# Substitutions in a nanobody designed against ribosomal protein L18e

The target was the archaeal 50S ribosomal protein L18e: MISTGPTNYVVRGIINSLEKEYRKSKKPFLARVIKELKRPTRKKSEVNISKINRYTPEGSNVFVFGKVLSAGTLDHKVNIVAFKYSKSAVAKLKSSKSTIKTLKDWASKPVAPSKVIILG

The starting nanobody, numbered sequentially like the target, was: QVQLQESGGGLVQAGGSLRLSCAASGSTSSILAAGWYRQAPGKEREFVAGIIDNRPIGYADSVKGRFTISRDNDTVYLQMNSLKPEDTAVYYCAAAFGYIYIGDGGDYYWGQGTQVTVSS

Predicted complex (target, then binder):
Amino acid sequence: MISTGPTNYVVRGIINSLEKEYRKSKKPFLARVIKELKRPTRKKSEVNISKINRYTPEGSNVFVFGKVLSAGTLDHKVNIVAFKYSKSAVAKLKSSKSTIKTLKDWASKPVAPSKVIILG
Amino acid sequence: QVQLQESGGGLVQAGGSLRLSCAASGSTSSILAAGWYRQAPGKEREFVAGIIDNRPIGYADSVKGRFTISRDNDTVYLQMNSLKPEDTAVYYCAAAFGYIYIGDGGDYYWGQGTQVTVSS
């Protein structure tokens, strides 16, 4: 039998924290994040910088339930939260003065933004 | 409850112009994303134009250069120039508040539609 590693334990903790925050704020975005984390079949999105550039305004709050890849250019700053980032994607995001968080870091003090764009 | 109401449809001769409006009411948030769709008799509903915040994000090929999506507060517009008989359809406004999931079409509220008829 192959046991699942600590990822399931960590994800459960994130879900519990977000459910507590959802009871307080009732923001529909938090309900959607919890739904994405609870999906029985996990499919990681792969989202290139070019898609971020195309669909997001300057200063927008962006969530990716998956990995951010580095193809393309980003010509404005965004505030992004994702599961993972390639090293070159981090470099491009930093050069556009974007803020970068992992979902784990965001979930430790989850503040639901008033407007969010989810890319998948 | 959130309601979207389209207006500005009607009968117009080929080559003419119309300006559609979509007014949102009943939401505690402002519009994050909006779009126009159309459905001709016997055809499936098709995408016409989309906007995120104040940034147009795309147009159907059949309307490029003739139609312009724009927004002022919680009213979304579609300026339709150089109208052709094949533009005859019911036009629907769609809008999302708080968050939008790009690539997953399930998070919009929809209007009732407005008829546009272009005579030759």

All structures and binding effects described here were computed and, however plausible, remain unmeasured predictions.

## G105R and D107N

The first candidate carried G105R and D107N, at two CDR3 positions that had no steady contact with the target. Predicted affinity rose, and it became the working design. R105 formed a salt bridge with target E36, packed against R39 and made a backbone hydrogen bond to R32, while N107 only grazed R32. The new bridge and the removal of an acid may have outweighed repulsion from those two target arginines, but neither substitution was tested alone.

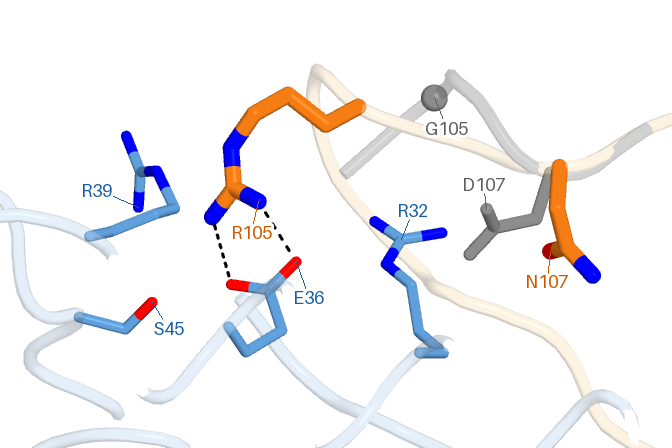
G105R and D107N near target R32, E36 and R39, with the old binder laid onto the new pose (old side chains gray, new orange, target blue). In every panel, a dashed line is a polar contact in that particular model; the text follows the consensus of the predictions, so the two can differ.

## Y99F and I102V

In CDR3, Y99 lay against target P28, F29, R32, V116 and I118, while I102 touched Y55 and L119. With Y99F and I102V, computed binding was essentially unchanged, and the pair was not kept. Both side chains retained their partners, although V102 lost a backbone hydrogen bond to target G120. The tyrosine hydroxyl and the extra isoleucine carbon appeared dispensable.

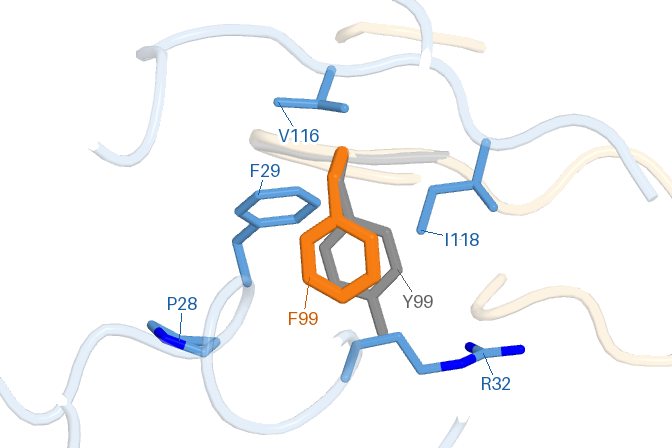
Y99F beside target P28, F29, R32, V116 and I118.

## I52E and D53Y

I52E and D53Y altered CDR2, where I52 rested on target Y55, P57 and I117 and D53 formed a salt bridge with K115. The calculation strongly disfavored this candidate. E52 found no steady partner, Y53 merely packed against K115, and binder R55, I57 and G98 each lost a contact. Putting a charge on a hydrophobic patch and removing a salt bridge could both have contributed.

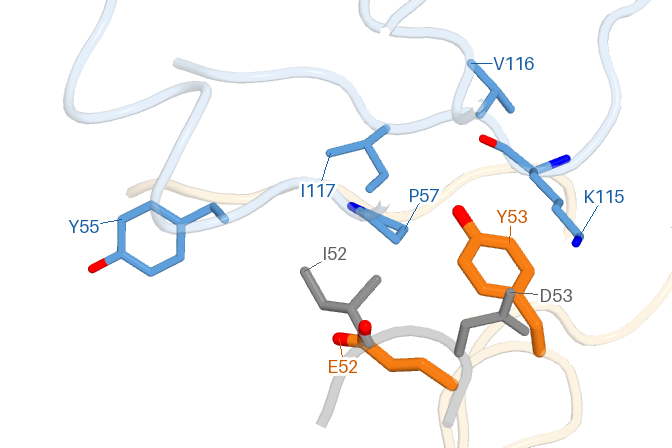
I52E and D53Y with target Y55, P57, K115 and I117.

## G98D

G98D added a side chain to a CDR3 glycine that shared a backbone hydrogen bond with target V116. The substitution was expected to enhance affinity and joined G105R and D107N in the working design. D98 bonded to the backbones of both K115 and V116, binder S30 gained a backbone bond to K115, and binder Y101 reached target E36. The carboxylate had no evident partner, so the benefit may have come from stiffening the loop where it paired with the target strand.

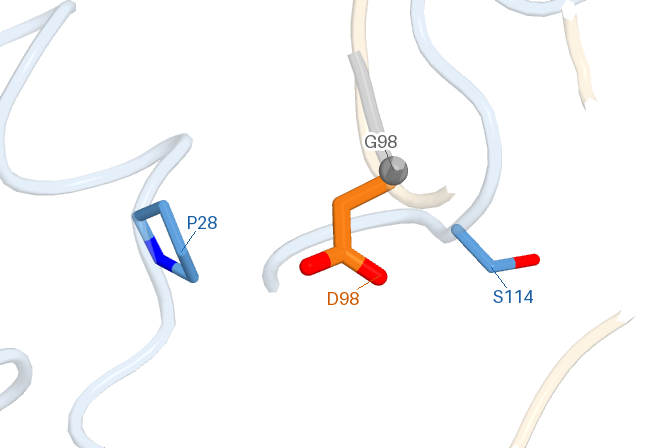
G98D near target P28 and S114.

## Y99V

Y99V placed a small branched residue where the binder's ring had covered target P28, F29, R32, V116 and I118. Predicted affinity fell sharply. V99 reached only I118, binder Y101 lost target E36 and G120, and the salt bridge from binder D104 to target R32 disappeared. Given the earlier tolerance of phenylalanine, a ring seemed necessary to span this surface between helix and strand.

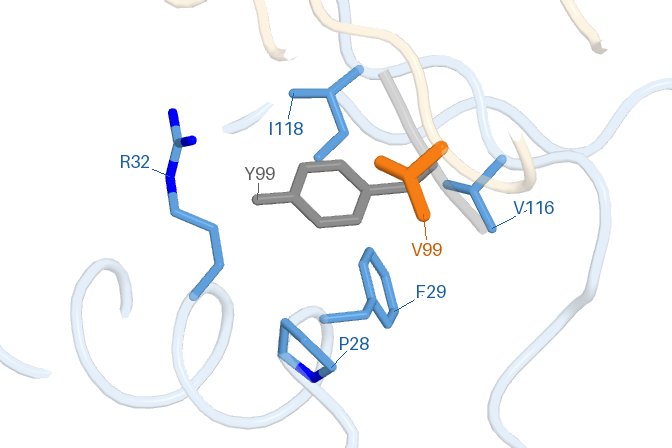
Y99V facing target P28, F29, R32, V116 and I118.

## L32F

L32F enlarged a CDR1 residue that packed against target K115. The calculation had no clear preference, so leucine stayed. F32 extended to V116 and I117, and binder D53 regained its salt bridge with K115, but binder S30 lost its hydrogen bonds to that lysine and binder I52 left target Y55. The gains and losses probably offset each other.

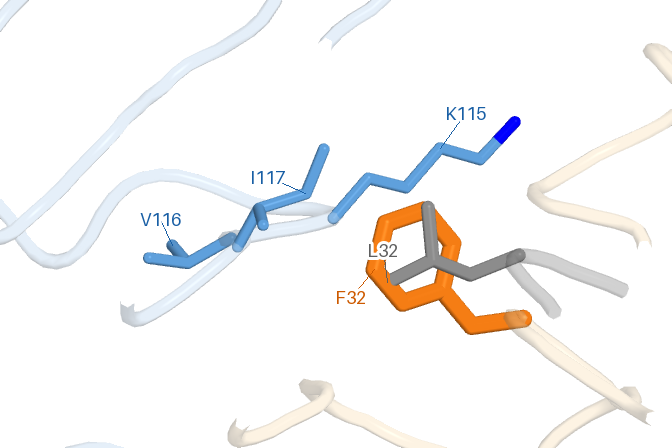
L32F alongside target K115, V116 and I117.

## S30G

S30 in CDR1 held target K115 through both a side-chain and a backbone hydrogen bond. Removing the side chain with S30G left computed binding about level, and the working design stood. Only the backbone bond survived, suggesting that the hydroxyl added little, as is common where water competes for a polar contact.

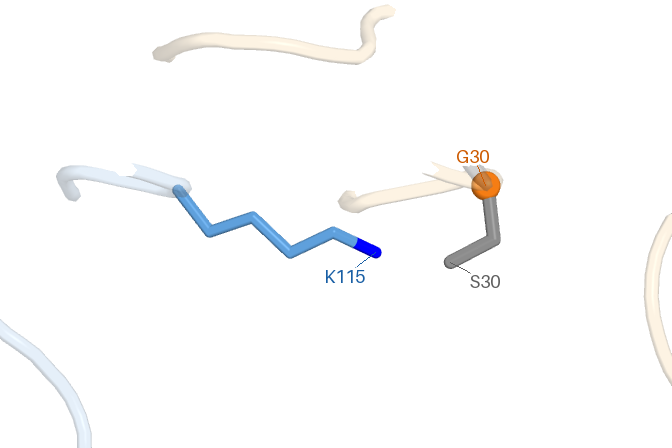
S30G next to target K115.

## S29D and I52P

S29D changed a CDR1 serine that brushed target K115, and I52P replaced the CDR2 residue resting on Y55 and P57. Together they were expected to hurt badly. The binder shifted, leaving D29 just touching target P28 and P52 without a steady partner, and binder S30 lost its bonds to K115. Lost packing at position 52 was again a plausible cause, although S29D could have shared responsibility.

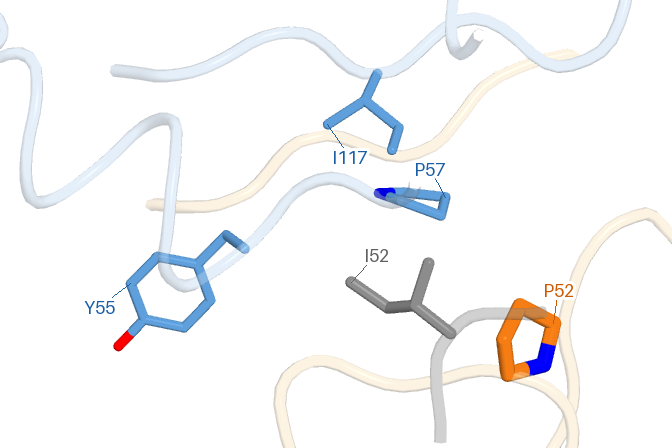
I52P with target Y55, P57 and I117.

## S29F

S29F put a large ring at the CDR1 position that made only glancing contact with target K115. Computed binding went down steeply, and no reliable bound arrangement emerged. So slight an original contact did not explain the result; the small serine may have mattered for the shape of the loop.

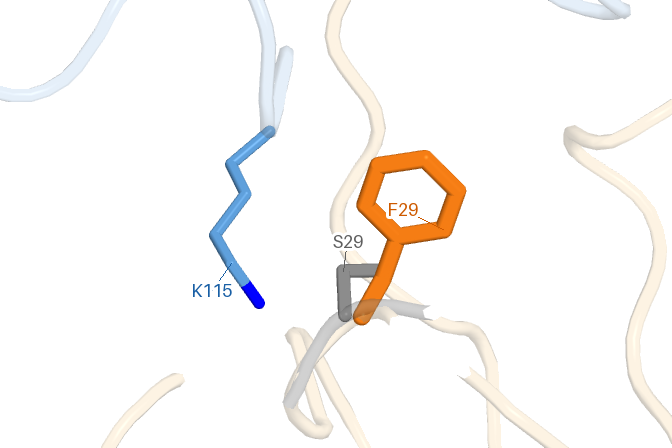
S29F near target K115, with the variant laid onto the earlier design's pose.

## R55D and I102V

Binder R55, in CDR2, hydrogen-bonded to the backbone of target N53 and T56, and binder I102 lay on target Y55, I117 and L119. Combining R55D with I102V was expected to reduce affinity greatly, and the complex could not be modelled with confidence. Because I102V had been tolerated in an earlier pair, suspicion fell on R55D: aspartate is short and cannot donate hydrogen bonds to backbone carbonyls as arginine can.

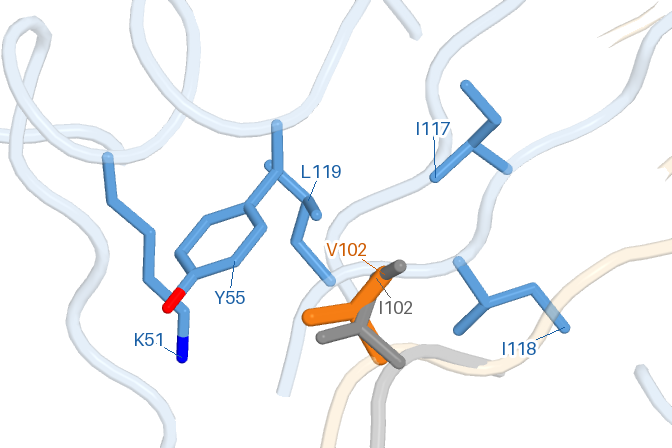
I102V among target K51, Y55, I117, I118 and L119.

## S29T and L32Q

S29T and L32Q changed two CDR1 residues at target K115, which the serine grazed and the leucine packed against. Predicted affinity dropped far below that of the working design. In a shifted pose, T29 had no steady contact, Q32 hardly reached K115, and binder S30 lost its bonds to it. Glutamine may have suited the lysine's hydrocarbon stem poorly, or branching at position 29 may have disturbed the loop.

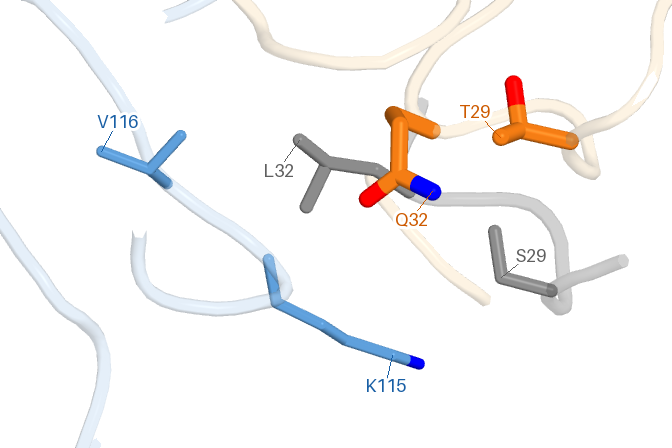
S29T and L32Q near target K115 and V116.

## L32F and I100V

L32F, at the K115 contact, was next combined with I100V. Binder I100 in CDR3 packed on target I117 and formed backbone hydrogen bonds with V116 and I118. The pair was expected neither to help nor to hurt and was set aside. V100 kept all these interactions, and the other changes matched those of L32F alone. Valine, which shares isoleucine's β-branching and preference for strands, was apparently an adequate replacement.

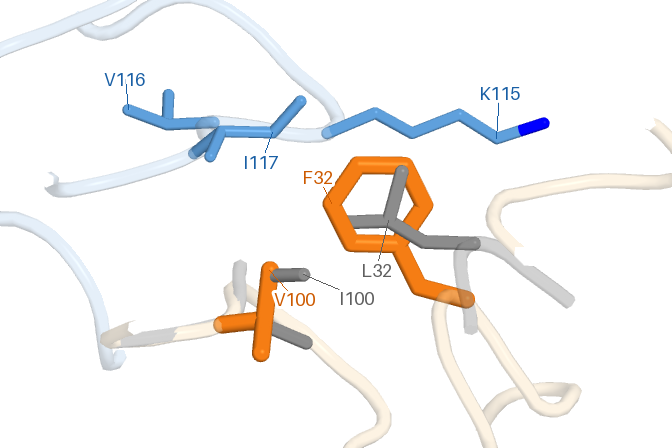
L32F and I100V against target K115, V116 and I117.

## I100D

I100D introduced a charge at the same binder position, on top of target I117 and between the backbone bonds to V116 and I118. This was heavily disfavored by the calculation. The binder adopted a different pose, in which D100 kept only the bond to I118. Aspartate forms strands poorly and offers little hydrophobic surface, either of which could have undone the pairing.

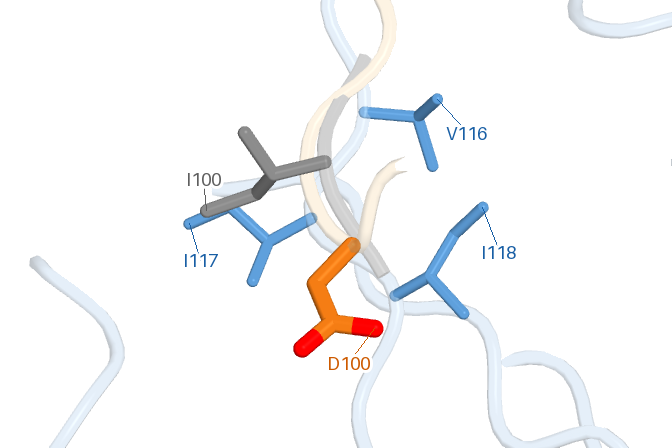
I100D with target V116, I117 and I118.

## R55G and Y99G

R55G and Y99G removed two binder side chains, one bonded to the backbone of target N53 and T56, the other spread over P28, F29, R32, V116 and I118. Computed binding fell a long way, with no dependable pose. After Y99V, losing the ring seemed explanation enough, so the cost of R55G remained unknown.

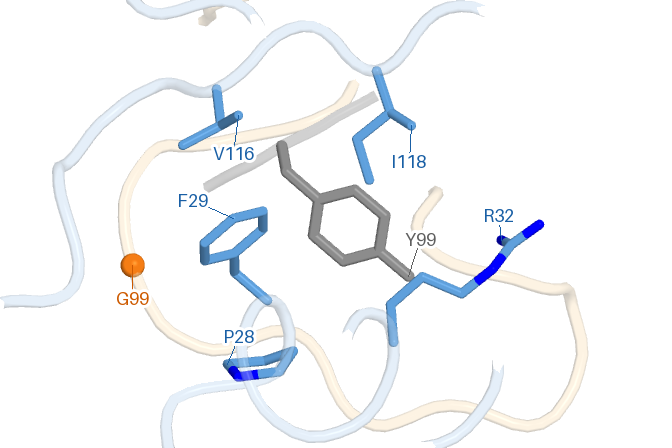
Y99G by target P28, F29, R32, V116 and I118, with the variant laid onto the earlier design's pose.

## L32E and Y101F

L32E put an acid at the binder's contact with target K115, while Y101F took the hydroxyl from a CDR3 ring touching target R32, E36, I118 and G120. A large loss of affinity was predicted, and the binder could not be placed confidently. As with L32Q, a polar residue at position 32 may have been at fault, despite the complementary charge, but a role for the Y101 hydroxyl could not be excluded.

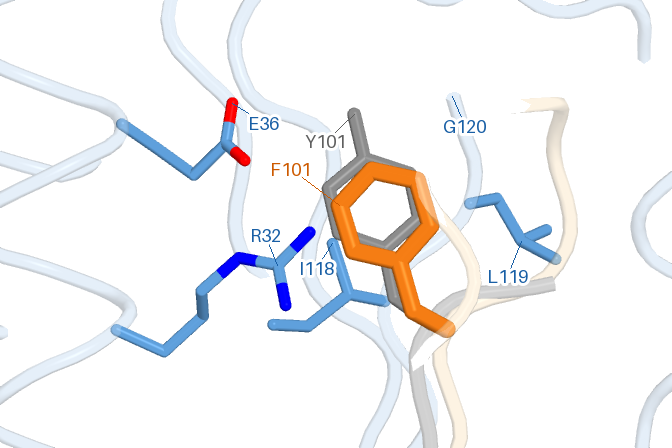
Y101F amid target R32, E36, I118, L119 and G120.

## Y99W and Y101G

Y99W enlarged the binder ring lying on target P28 and F29, and Y101G deleted the one reaching E36 and G120; both tyrosines had also touched R32 and I118. Predicted affinity declined severely. W99 kept its hydrophobic partners but lost R32, and G101 scarcely met I118. The missing ring at 101 was the likelier cause, though tryptophan was never assessed alone.

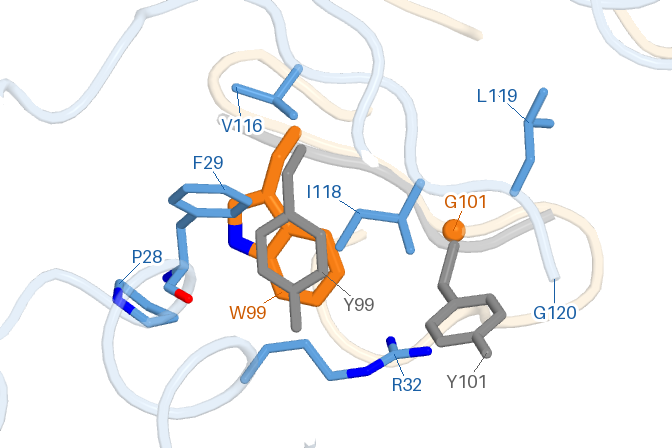
Y99W and Y101G with target P28, F29, R32, V116, I118 and G120.

## I100L and Y101K

I100L moved the branch point of the binder side chain on target I117, and Y101K replaced the ring over R32, E36, I118 and G120. The calculation disfavored the pair by a wide margin and yielded no trustworthy pose. Lysine might have been repelled by target R32, or leucine might have fitted the strand poorly; this candidate could not distinguish the two.

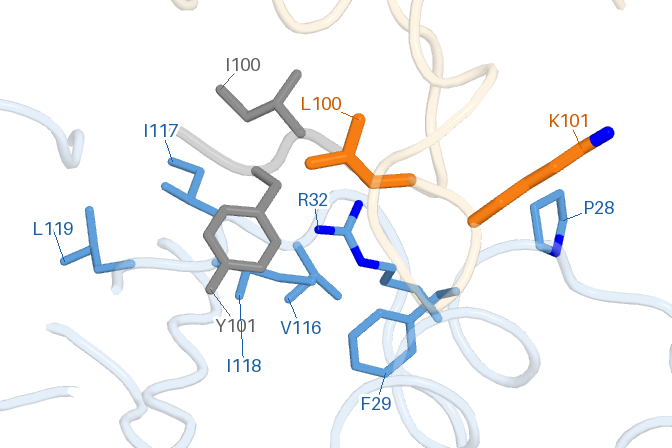
I100L and Y101K near target R32, V116, I117 and I118, with the variant laid onto the earlier design's pose.

## I100L

I100L was then made alone, at the residue that packed on target I117 and paired with V116 and I118. Computed binding again went down drastically, without a credible pose. This substitution could therefore account for the previous result by itself. Since valine was tolerated whereas leucine and aspartate were not, the position appeared to need β-branching as well as hydrophobicity.

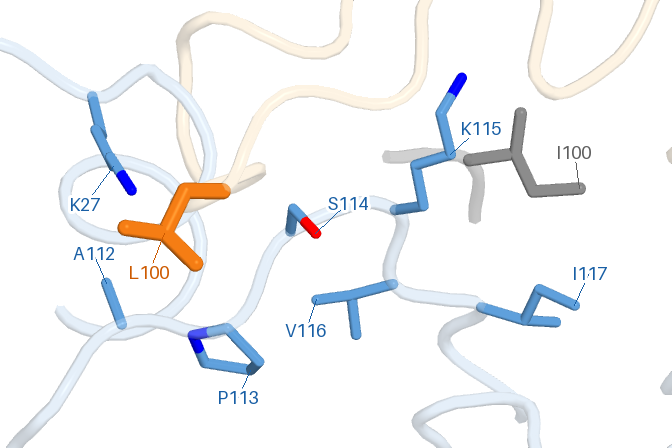
I100L near target K115, V116 and I117, with the variant laid onto the earlier design's pose.

## D98N

D98N neutralized the CDR3 residue bonded to the backbone of target K115 and V116. Predicted affinity held steady, and aspartate was retained. N98 kept only the V116 bond, so neither the charge nor the K115 bond seemed essential, consistent with a conformational benefit from replacing glycine.

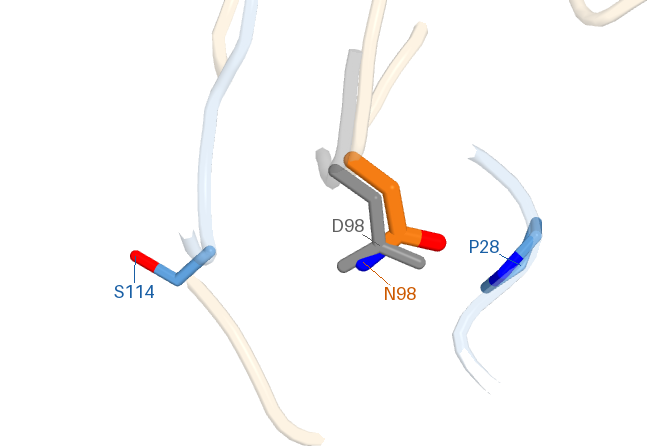
D98N near target P28 and S114.

## The resulting design

The best design carried G98D, G105R and D107N: QVQLQESGGGLVQAGGSLRLSCAASGSTSSILAAGWYRQAPGKEREFVAGIIDNRPIGYADSVKGRFTISRDNDTVYLQMNSLKPEDTAVYYCAAAFDYIYIGDRGNYYWGQGTQVTVSS

Its computed binding was far better than that of the starting nanobody, and its interface was modelled with moderate confidence. The contacts first seen for R105 did not persist in this model, which left their contribution uncertain.

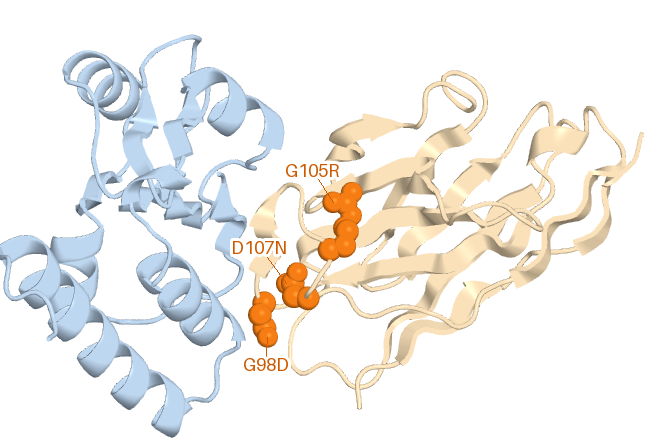
The final complex, with the target pale blue, the binder pale orange and side chains differing from the start as orange spheres.

## What the predictions favored against L18e

The predictions favored a CDR3 whose backbone, at positions 98, 100 and 102, paired with the target's C-terminal segment from K115 to I118. Position 98 did better with aspartate or asparagine than with glycine. Position 99 called for tyrosine or phenylalanine over target P28 and F29, and position 100 for isoleucine or valine on I117. Tyrosine at 101 and isoleucine or valine at 102 completed the packing, while binder D104 formed a salt bridge with target R32. R105 and N107 were favored as a pair.

Around this core, the calculation favored leucine or phenylalanine at binder position 32 against target K115, and tolerated losing the hydroxyl of binder S30. Binder I52 on target Y55 and P57, and binder R55 at the backbone of N53 and T56, seemed worth preserving, although they were changed only in pairs. The clearest things to avoid were a bulky ring at 29, a small side chain at 99, and leucine or aspartate at 100. Polar residues at 32, glutamate or proline at 52 and loss of the ring at 101 also accompanied large predicted losses, but only alongside other substitutions.